Target, a putative tRNA (cytidine(34)-2'-O)-methyltransferase: MPQIVLVNPQIPPNTGNIARTCAATGTELHLVGPLGFEISDRYLKRAGLDYWPYVKFHYHDSIEVFQSVQKQRGGRCLGFSVRGDFNYINFEFQADDWLLFGSETAGLPAATLSTCDSTLYIPMYEPGVRSLNLSVSVAIGLFECRRQLGYLQ

Starting binder, an antibody Fv: VH: EVKLEESGGGLVQAGGSMKLSCVASGFTFSKAYMNWVRQSPEKGLEWVAEILSKAYGYATHYAESVKGRFSISRDDSRSTVYLQMNNLRAEDTGIYYCTRPRTLFSPGNYYWGQGTSVTVSS VL: DIVLTQSPASLAVSPGQRATISCRPSESITSFIFNDFNWFQQKPGQPPKLLIYAASTLLSGVPARFTGSGSGTDFSLNIHPMEEDDIAMYFCQQLSSDPITFGGGTKLEIK

Folding the sequences together gives this model.
């Protein structure tokens, strides 16, 4: 099962939308701090976010803490970046891949990208549009990975 | 070291107004949800109001007993939360605590100030 | 609103014996991630002090004689052995659902 990793997310609705996608697909969601926000059960209930109990949710205080956990579990770290080396549709995904996405404002830190096993991009037609919304990018990457691995059957 | 210091309490006539302040230190205030909780002998501990962080648009919520009369606000540059209390009633008498309730990522971090006393006379 | 009914309202216990305080919510306490149910101790002239969070997790620095248990609609705080330093008011709290609510309190005394 591929895992989704959000590094330094800053915008609560994007994380909420990604959490819904992860819950619906049975995908682990990992948040890597520092975050731009805090979360409470009362907020989730107040907002009617009743899918949160189905989210396989993990929180890591820092990128170093996450990398220690990932090294222990294995799998490849695949960083999504507009300057990634491979078009995501041409990359062969594996079931234990970790799909890393950066903050809404800065993307993945350069240091994090340099430690990834591979870096991937989502091709963009219009050069004036620099990036997609974080939740959209996650959905695109996750569902291509799931298509390749036969989880959409 | 986390510290919450309330001020602004005292004696006020029914129908009057009062503004409480709470200065915070020892944590990242701008990301925190802040609450006011009051305590009286008659009603015990009651949650009064909540203000969320900037990431949530500073959304506010109020207990039904104070809705329309109380207003919570914050100034992140001063690490301060306020409670404006209008049209005060005898039942608003109590000790008012500024609190930072625990969050998903900090479950043991529930902080209370020392409280400021509010007495509403008839 | 979830009403938290504490019992007894007052309890006197001999030193070395067991004190048991009950808290019963009007609705089952469920959370998305943690059971957001807490126990507080309050001594005269002081704010409430957290003892136990997540129903049963003891806060660092709180003596092991305090034990929290329960789920759903039935929660309890046990103190064994009872000591003079434990004379205080005790409150339960839920913060899983809006609004945050507290129990009415239990006064614990030495017999």
């Amino acid at each position: 099962m591929p895992q989704i990793v959000l590094v330094n997310p800053q915008i609560p609705p994007n994380t909420g939308n990604i959490a819904r996608t992860c819950a619906a697909t049975g995908t682990e969601l990992h948040l890597v701090g520092p975050l731009g926000f805090e979360i409470s059960d009362r907020y989730l209930k107040r907002a009617g976010l009743d899918y949160w109990p189905y989210v396989k949710f993990h929180y890591h205080d820092s990128i170093e803490v996450f990398q220690s956990v990932q090294k222990q579990r294995g799998g490849r770290c695949l960083g999504f970046s507009v300057r990634g080396d491979f078009n995501y549709i041409n990359f062969e995904f594996q079931a234990d891949d970790w799909l890393l996405f950066g903050s809404e404002t800065a993307g993945l830190p350069a240091a994090t990208l340099s430690t990834c096993d591979s870096t991937l991009y989502i091709p963009m037609y219009e050069p004036g549009v620099r990036s997609l919304n974080l939740s959209v990018s996650v959905a695109i990457g996750l569902f291509e990975c799931r298509r390749q691995l036969g989880y959409l059957q | 070291e986390v510290k919450l210091e309330e001020s602004g309490g005292g004696l006020v006539q029914a129908g009057g107004s009062m503004k409480l302040s709470c200065v915070a230190s020892g944590f990242t205030f701008s990301k925190a949800y802040m609450n006011w909780v009051r305590q009286s002998p008659e009603k015990g501990l009651e949650w009064v109001a909540e203000i969320l962080s900037k990431a949530y648009g500073y959304a506010t919520h109020y207990a039904e007993s104070v809705k329309g009369r109380f207003s919570i606000s914050r100034d992140d540059s001063r690490s301060t939360v306020y409670l404006q209390m209008n049209n005060l009633r005898a039942e608003d008498t109590g000790i008012y605590y500024c609190t930072r309730p625990r969050t998903l990522f900090s479950p043991g971090n529930y902080y209370w100030g020392q409280g400021t006393s509010v007495t509403v006379s008839s | 609103d979830i009403v938290l009914t504490q019992s007894p309202a007052s309890l006197a216990v001999s030193p070395g014996q067991r004190a048991t305080i009950s808290c019963r919510p009007s609705e089952s306490i469920t959370s998305f991630i943690f059971n957001d149910f807490n126990w507080f101790q309050q001594k005269p002239g002081q704010p409430p002090k957290l003892l136990i969070y997540a129903a049963s997790t003891l806060l660092s620095g709180v003596p092991a004689r305090f034990t929290g248990s329960g789920s759903g609609t039935d929660f309890s705080l046990n103190i064994h052995p009872m000591e003079e330093d434990d004379i205080a008011m005790y409150f339960c709290q839920q913060l899983s659902s809006d609004p945050i609510t507290f129990g009415g309190g239990t006064k614990l005394e030495i017999k």

Binder residues are labelled heavy or light and numbered sequentially along each chain; unlabelled residues are the target's. The structures and outcomes below come from a structural model and, though plausible, have not been verified by measurement.

The site centers on a target loop carrying acidic E38 and the following helix, which carries D41 and basic R42, K45 and R46. Nonpolar surface comes from L35, I39, L44, W52, P53, F57 and Y59. Each variant is built on and compared with the parent, the best design so far.

Problem. Heavy Y33 and heavy Y56 both hydrogen-bond to the E38 backbone. The first rests against E38 and S40, the second against P12, F37, E38 and Y43. Heavy R100 forms a salt bridge with E38. What do heavy Y33K, heavy Y56F and heavy R100V do together?

Solution. Predicted binding is greatly reduced, and the parent stays. The model cannot place the variant reliably. The swaps remove two hydroxyls and a charged group that all hold E38, a plausible cause, though their shares cannot be separated.

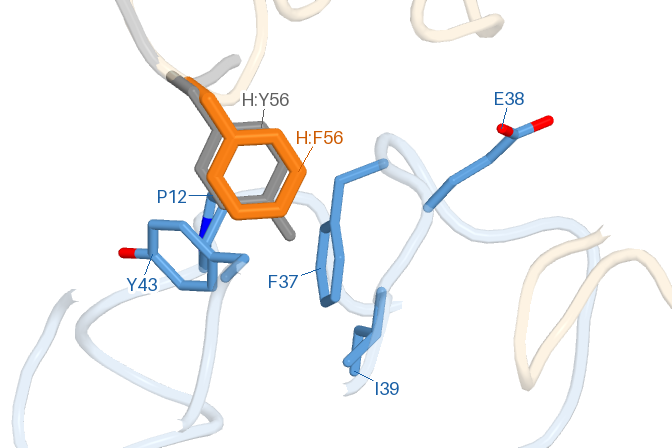
Heavy Y56F, overlaid on the parent's pose near P12, F37, E38 and Y43, with the old side chain gray, the new one orange and target residues blue. In every panel, a dashed line is a polar contact in that particular model; a bond that most other predictions lack is treated as absent in the text.

Problem. Heavy L52 grazes Y43 and R46, light F34 grazes D41, and light L95 just reaches R42. How does a variant with heavy L52K, light F34Y and light L95D fare?

Solution. The set is predicted to be very harmful and is dropped. No dependable pose emerges, and such faint original contacts do not explain why. Repulsion between the new lysine and R46 is one possibility.

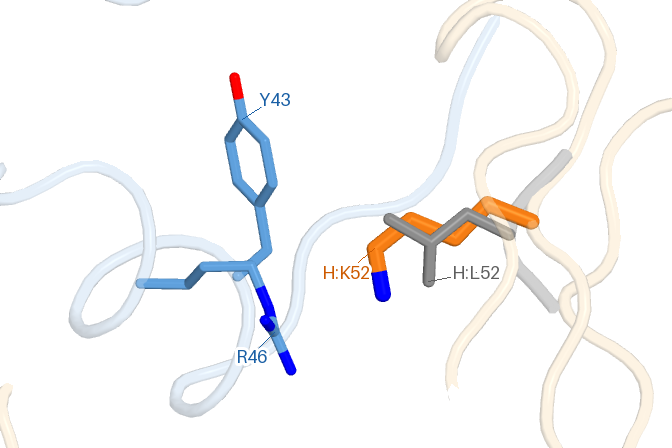
Heavy L52K beside target Y43 and R46.

Problem. Light T30, in CDR-L1, hydrogen-bonds to K45 through its backbone. What follows from light T30K?

Solution. Predicted binding is essentially unchanged, so the parent is kept. Lysine makes the same bond, presumably because a backbone contact asks little of the side chain.

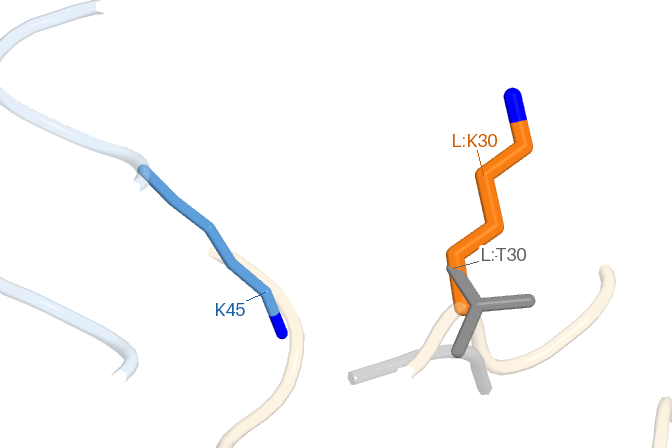
Light T30K beside target K45.

Problem. Light F32 lies against L44, K45, L49, W52 and P53, and its backbone bonds to D41. In CDR-L3, the light S96 backbone bonds to K45, while light S97 brushes R42 and K45. What is the effect of light F32D, light S96G and light S97I?

Solution. Predicted binding is sharply reduced, and the swaps are discarded. The variant has no trustworthy pose. Putting a charge on a largely nonpolar patch is probably costly, although the two serine swaps may contribute.

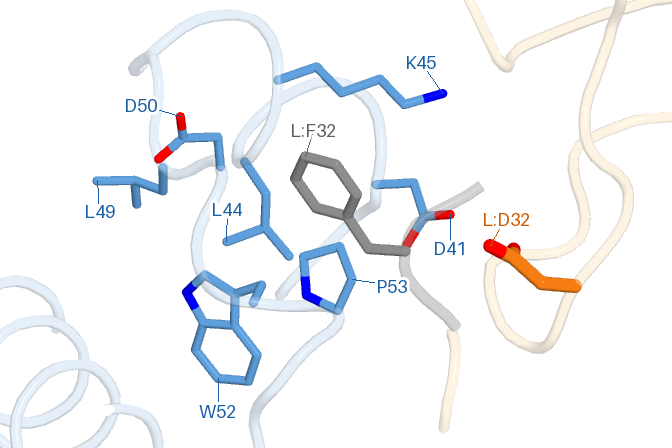
Light F32D, overlaid on the parent's pose among target D41, L44, K45, W52 and P53.

Problem. Heavy Y33, in CDR-H1, touches E38 and S40 and bonds to the E38 backbone. What happens with heavy Y33N alone?

Solution. Predicted binding is improved, and this variant becomes the parent. The asparagine bonds to E38 through its own backbone, and both touches and hydrogen-bonds to Y43. Heavy L52 now meets Y43, light I33 meets F57, and the heavy F105 backbone bonds to Y59. Heavy K31 loses its bond to L35, and heavy A55 and heavy Y56 leave F37 and Y43, respectively. The benefit may come from this wider resettling as much as from asparagine itself.

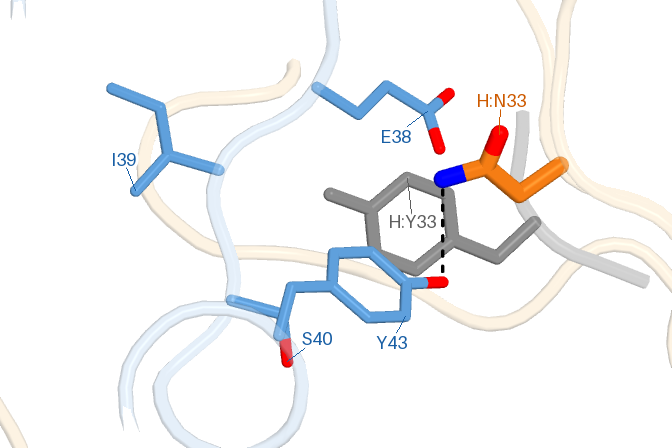
Heavy Y33N with target E38, I39, S40 and Y43.

Problem. Heavy K31 now touches only G36, while heavy N33 engages E38 and Y43. What do heavy K31I and heavy N33F bring?

Solution. The pair is predicted to be helpful and is carried forward. Isoleucine spreads across G36, F37 and E38, and phenylalanine rests on S40. Heavy R102 gains a salt bridge to D41 and heavy L104 reaches W52, though several hydrogen bonds disappear, including the asparagine's. Broader nonpolar cover of the target loop may outweigh them, but neither swap can be credited alone.

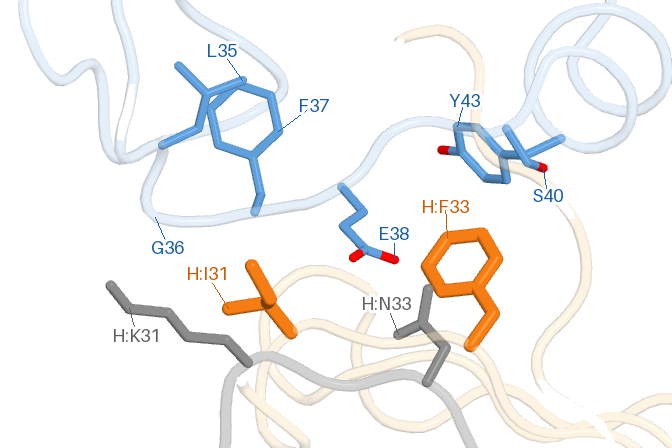
Heavy K31I and heavy N33F with target G36, F37, E38, S40 and Y43.

Problem. Heavy L52 contacts Y43. Light F32 covers L44, K45, W52 and P53, and light I33 shares the last two. How do heavy L52I, light F32M and light I33F compare?

Solution. Predicted binding is reduced, and the parent stands. Heavy I52 leaves Y43 and only skims R46, light M32 lacks the W52 contact, and light F33 moves to F57. All three remain hydrophobic, so a poorer match of shape around Y43 and W52 is a likely cause.

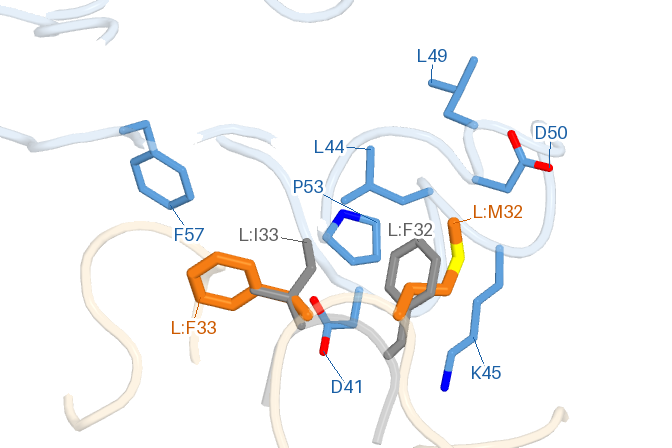
Light F32M and light I33F with target L44, K45, P53 and F57.

Problem. Heavy I31 lies along G36, F37 and E38, light F32 covers the patch around W52, and light I100 contacts R42. What comes of heavy I31F, light F32G and light I100D?

Solution. These swaps are predicted to be severely harmful, and none is kept. The model finds no convincing placement. Glycine strips away the ring that covers the patch and may loosen CDR-L1, but the other swaps could matter too.

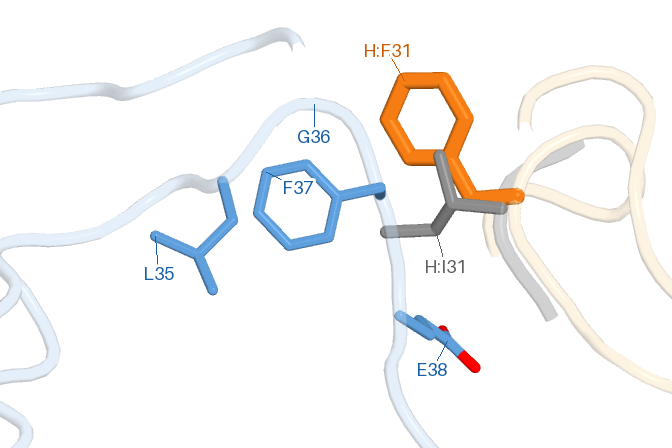
Heavy I31F with target L35, G36, F37 and E38.

Problem. In the current parent, light T30 only brushes K45. What does light T30K do in this setting?

Solution. The swap is predicted to be harmless, with no clear gain, and is not adopted. The backbone bond to K45 returns and light F32 adds contacts with D41 and D50, while the heavy R102 salt bridge and some heavy-chain packing vanish. These shifts appear to cancel.

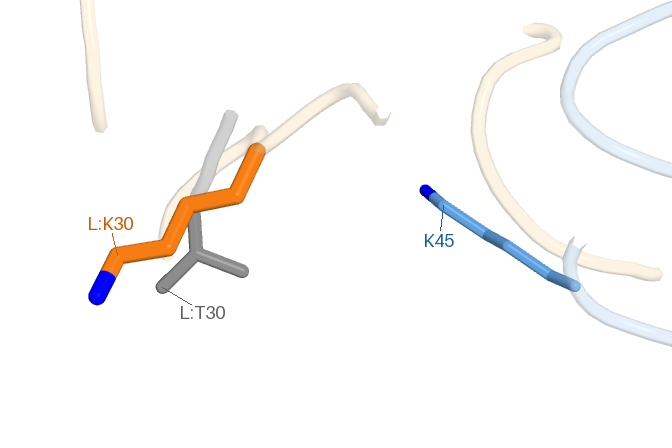
Light T30K with target K45.

Problem. Heavy I31 spans G36 to E38. Heavy Y56, in CDR-H2, touches P12, E38 and Y43 and bonds to the E38 backbone. What results from heavy I31M with heavy Y56W?

Solution. Predicted binding is much reduced, so the parent remains. Methionine touches only G36. Tryptophan keeps P12 and the hydrogen bond, but trades packing against E38 and Y43 for I39. Heavy F33 shifts from S40 to E38 and Y43, and CDR-H3 loses contacts with D41 and W52. The longer or bulkier side chains probably disturb how the heavy chain seats on the loop.

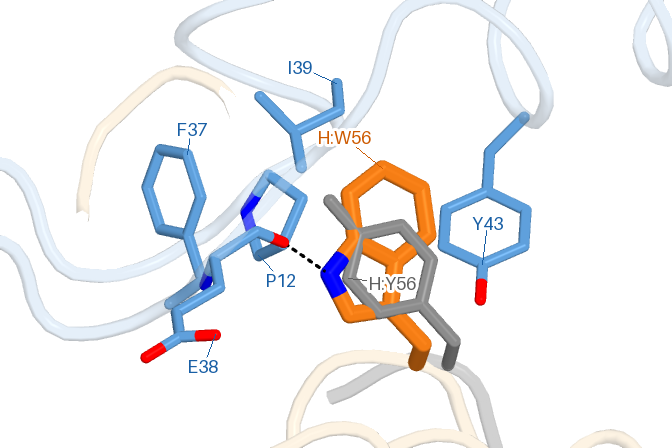
Heavy Y56W with target P12, F37, E38, I39 and Y43.

Problem. Heavy I31 covers G36 to E38, while light F32 and light I33 share W52 and P53, the former also reaching L44 and K45. What about heavy I31F, light F32V and light I33F?

Solution. The combination is predicted to be very harmful and is set aside. Heavy F31 touches only G36. Both new light residues contact W52 and bond to D41 through their backbones, but neither lies against K45, and CDR-H3 again loses D41 and W52. Extra hydrogen bonds apparently cannot make up for the altered fit.

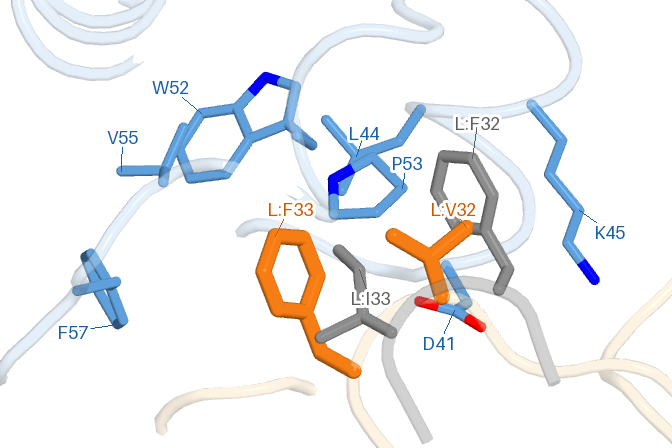
Light F32V and light I33F with target D41, L44, K45, W52 and P53.

Problem. Light L95 and light I100, in CDR-L3, both rest against R42. Light L59, in CDR-L2, has no lasting target contact. What do light L59A, light L95E and light I100W do?

Solution. Predicted binding is improved, and all three pass into the new parent. Tryptophan lies against R42, and the glutamate's backbone bonds to K45. R42 also gains a hydrogen bond from heavy N35 and contact with heavy W47, while heavy H61 bonds to R46. The heavy R102 salt bridge and one light S96 bond to K45 are lost. Aromatic rings suit arginine's flat, charged end, and added negative charge suits this basic stretch, so either or both may contribute.

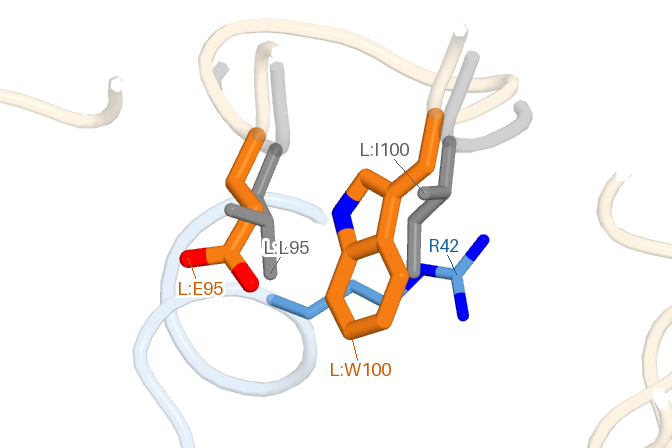
Light I100W and light L95E with target R42.

Problem. Heavy T103, in CDR-H3, touches and hydrogen-bonds to E38, and light F34 skims D41. How do heavy T103V and light F34Q fare?

Solution. The pair is predicted to be harmful and is left behind. Valine still touches E38 but makes no hydrogen bond, glutamine has no stable contact, and heavy L104 loses F57. Since valine is shaped much like threonine, the missing hydroxyl is a reasonable suspect, though it is not tested alone.

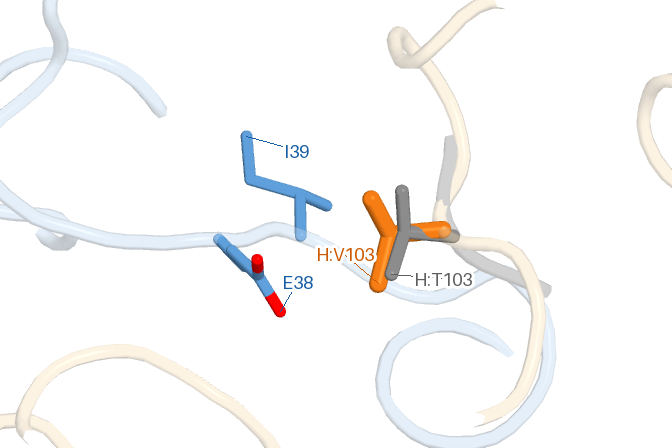
Heavy T103V with target E38 and I39.

Problem. Light I33 now contacts only W52. What is the effect of light I33F by itself?

Solution. Predicted binding is about unchanged, and the parent is retained. The new ring reaches L44, K45, L49, D50 and P53, but neighboring light F32 gives up L44, K45 and W52. One ring seems mostly to take over the other's surface.

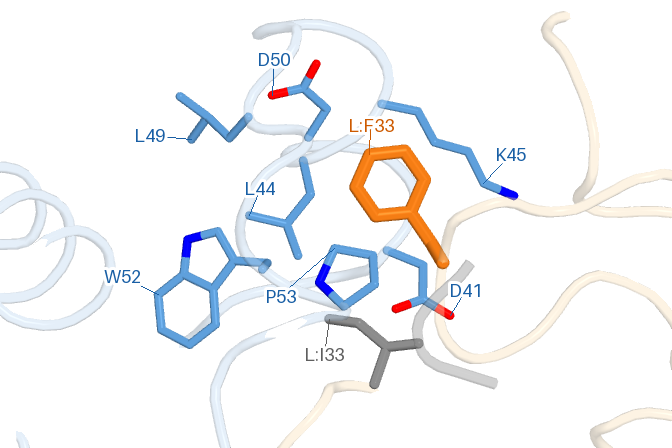
Light I33F among target L44, K45, L49, D50, W52 and P53.

Problem. Light T30 now has no persistent target contact, and light E95 bonds to K45 through its backbone. What follows from light T30L with light E95D?

Solution. Together they are predicted to be harmless, but the parent is not displaced. Leucine makes no stable contact, and aspartate keeps the backbone bond, so the acid's length seems unimportant. This also suggests that light D95 was not the sole cause of the earlier loss, although the parent differs.

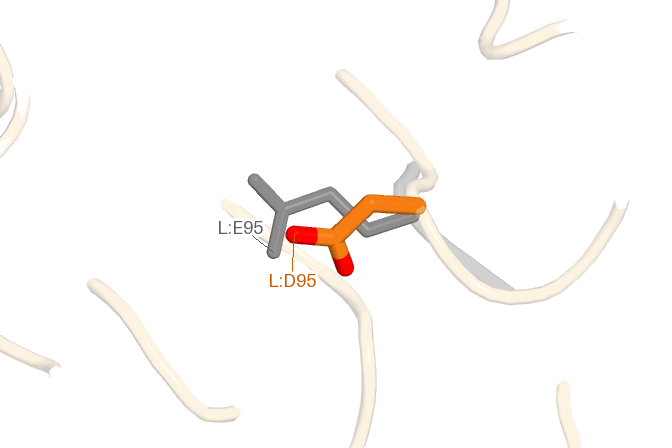
Light E95D, with no target residue near enough to draw.

Problem. Heavy N35 hydrogen-bonds to R42, and light F32 covers L44, K45, W52 and P53. What happens with heavy N35K and light F32T?

Solution. Predicted binding is greatly reduced, and both swaps are rejected. Neither new residue holds a target contact, heavy W47 loses R42, and light E95 loses its bond to K45. Lysine probably repels R42, and threonine may be too small to replace the ring.

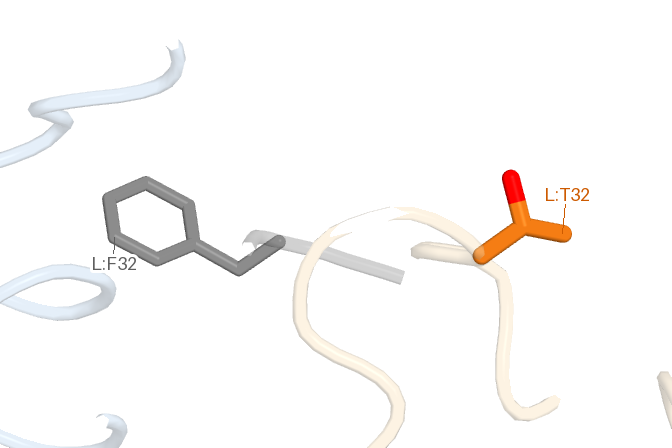
Light F32T, with the parent overlaid on the variant's pose and no target residue near enough to draw.

The best design overall carries heavy K31I, heavy Y33F, light L59A, light L95E and light I100W, and its predicted binding is greatly improved over the start, with a confidently modelled interface.

Final sequence: VH: EVKLEESGGGLVQAGGSMKLSCVASGFTFSIAFMNWVRQSPEKGLEWVAEILSKAYGYATHYAESVKGRFSISRDDSRSTVYLQMNNLRAEDTGIYYCTRPRTLFSPGNYYWGQGTSVTVSS VL: DIVLTQSPASLAVSPGQRATISCRPSESITSFIFNDFNWFQQKPGQPPKLLIYAASTLASGVPARFTGSGSGTDFSLNIHPMEEDDIAMYFCQQESSDPWTFGGGTKLEIK

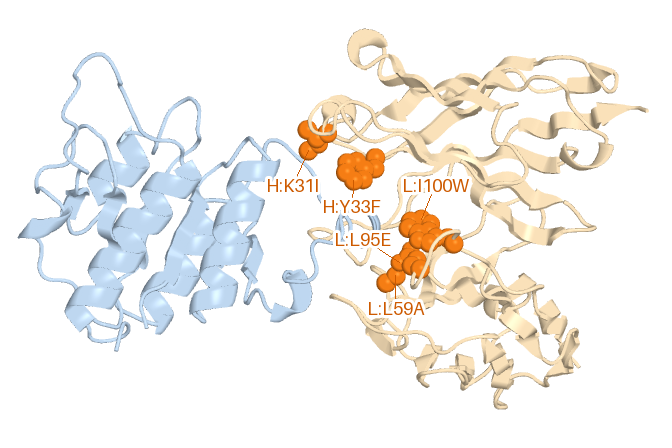
The final complex, with the target pale blue, the binder pale orange and side chains that differ from the start as orange spheres.

Along the target loop, the predictions favor close packing combined with polar partners for E38: a positive charge at heavy R100 and hydroxyls at heavy Y56 and heavy T103. Branched heavy I31 covers more of this loop than methionine or phenylalanine does. Heavy position 33 can do without its starting hydroxyl, since asparagine and phenylalanine both appear in improved variants.

Around R42, K45 and R46, they favor acids, aromatic rings and hydrogen-bonding groups. Heavy E50 and light D98 pair with both arginines, light D36 pairs with K45, and light W100, heavy W47 and heavy N35 surround R42. Either acid appears to serve at light position 95, and light position 30 tolerates varied side chains.

On the nonpolar surface, they favor large hydrophobic residues: heavy L104 and heavy F105 around I39 and F57, and light F32 over L44, W52 and P53. Every variant replacing light F32 has reduced predicted binding, though each also carries other swaps. With the same caveat, the predictions argue against placing lysine near the target's arginines or removing the polar partners of E38.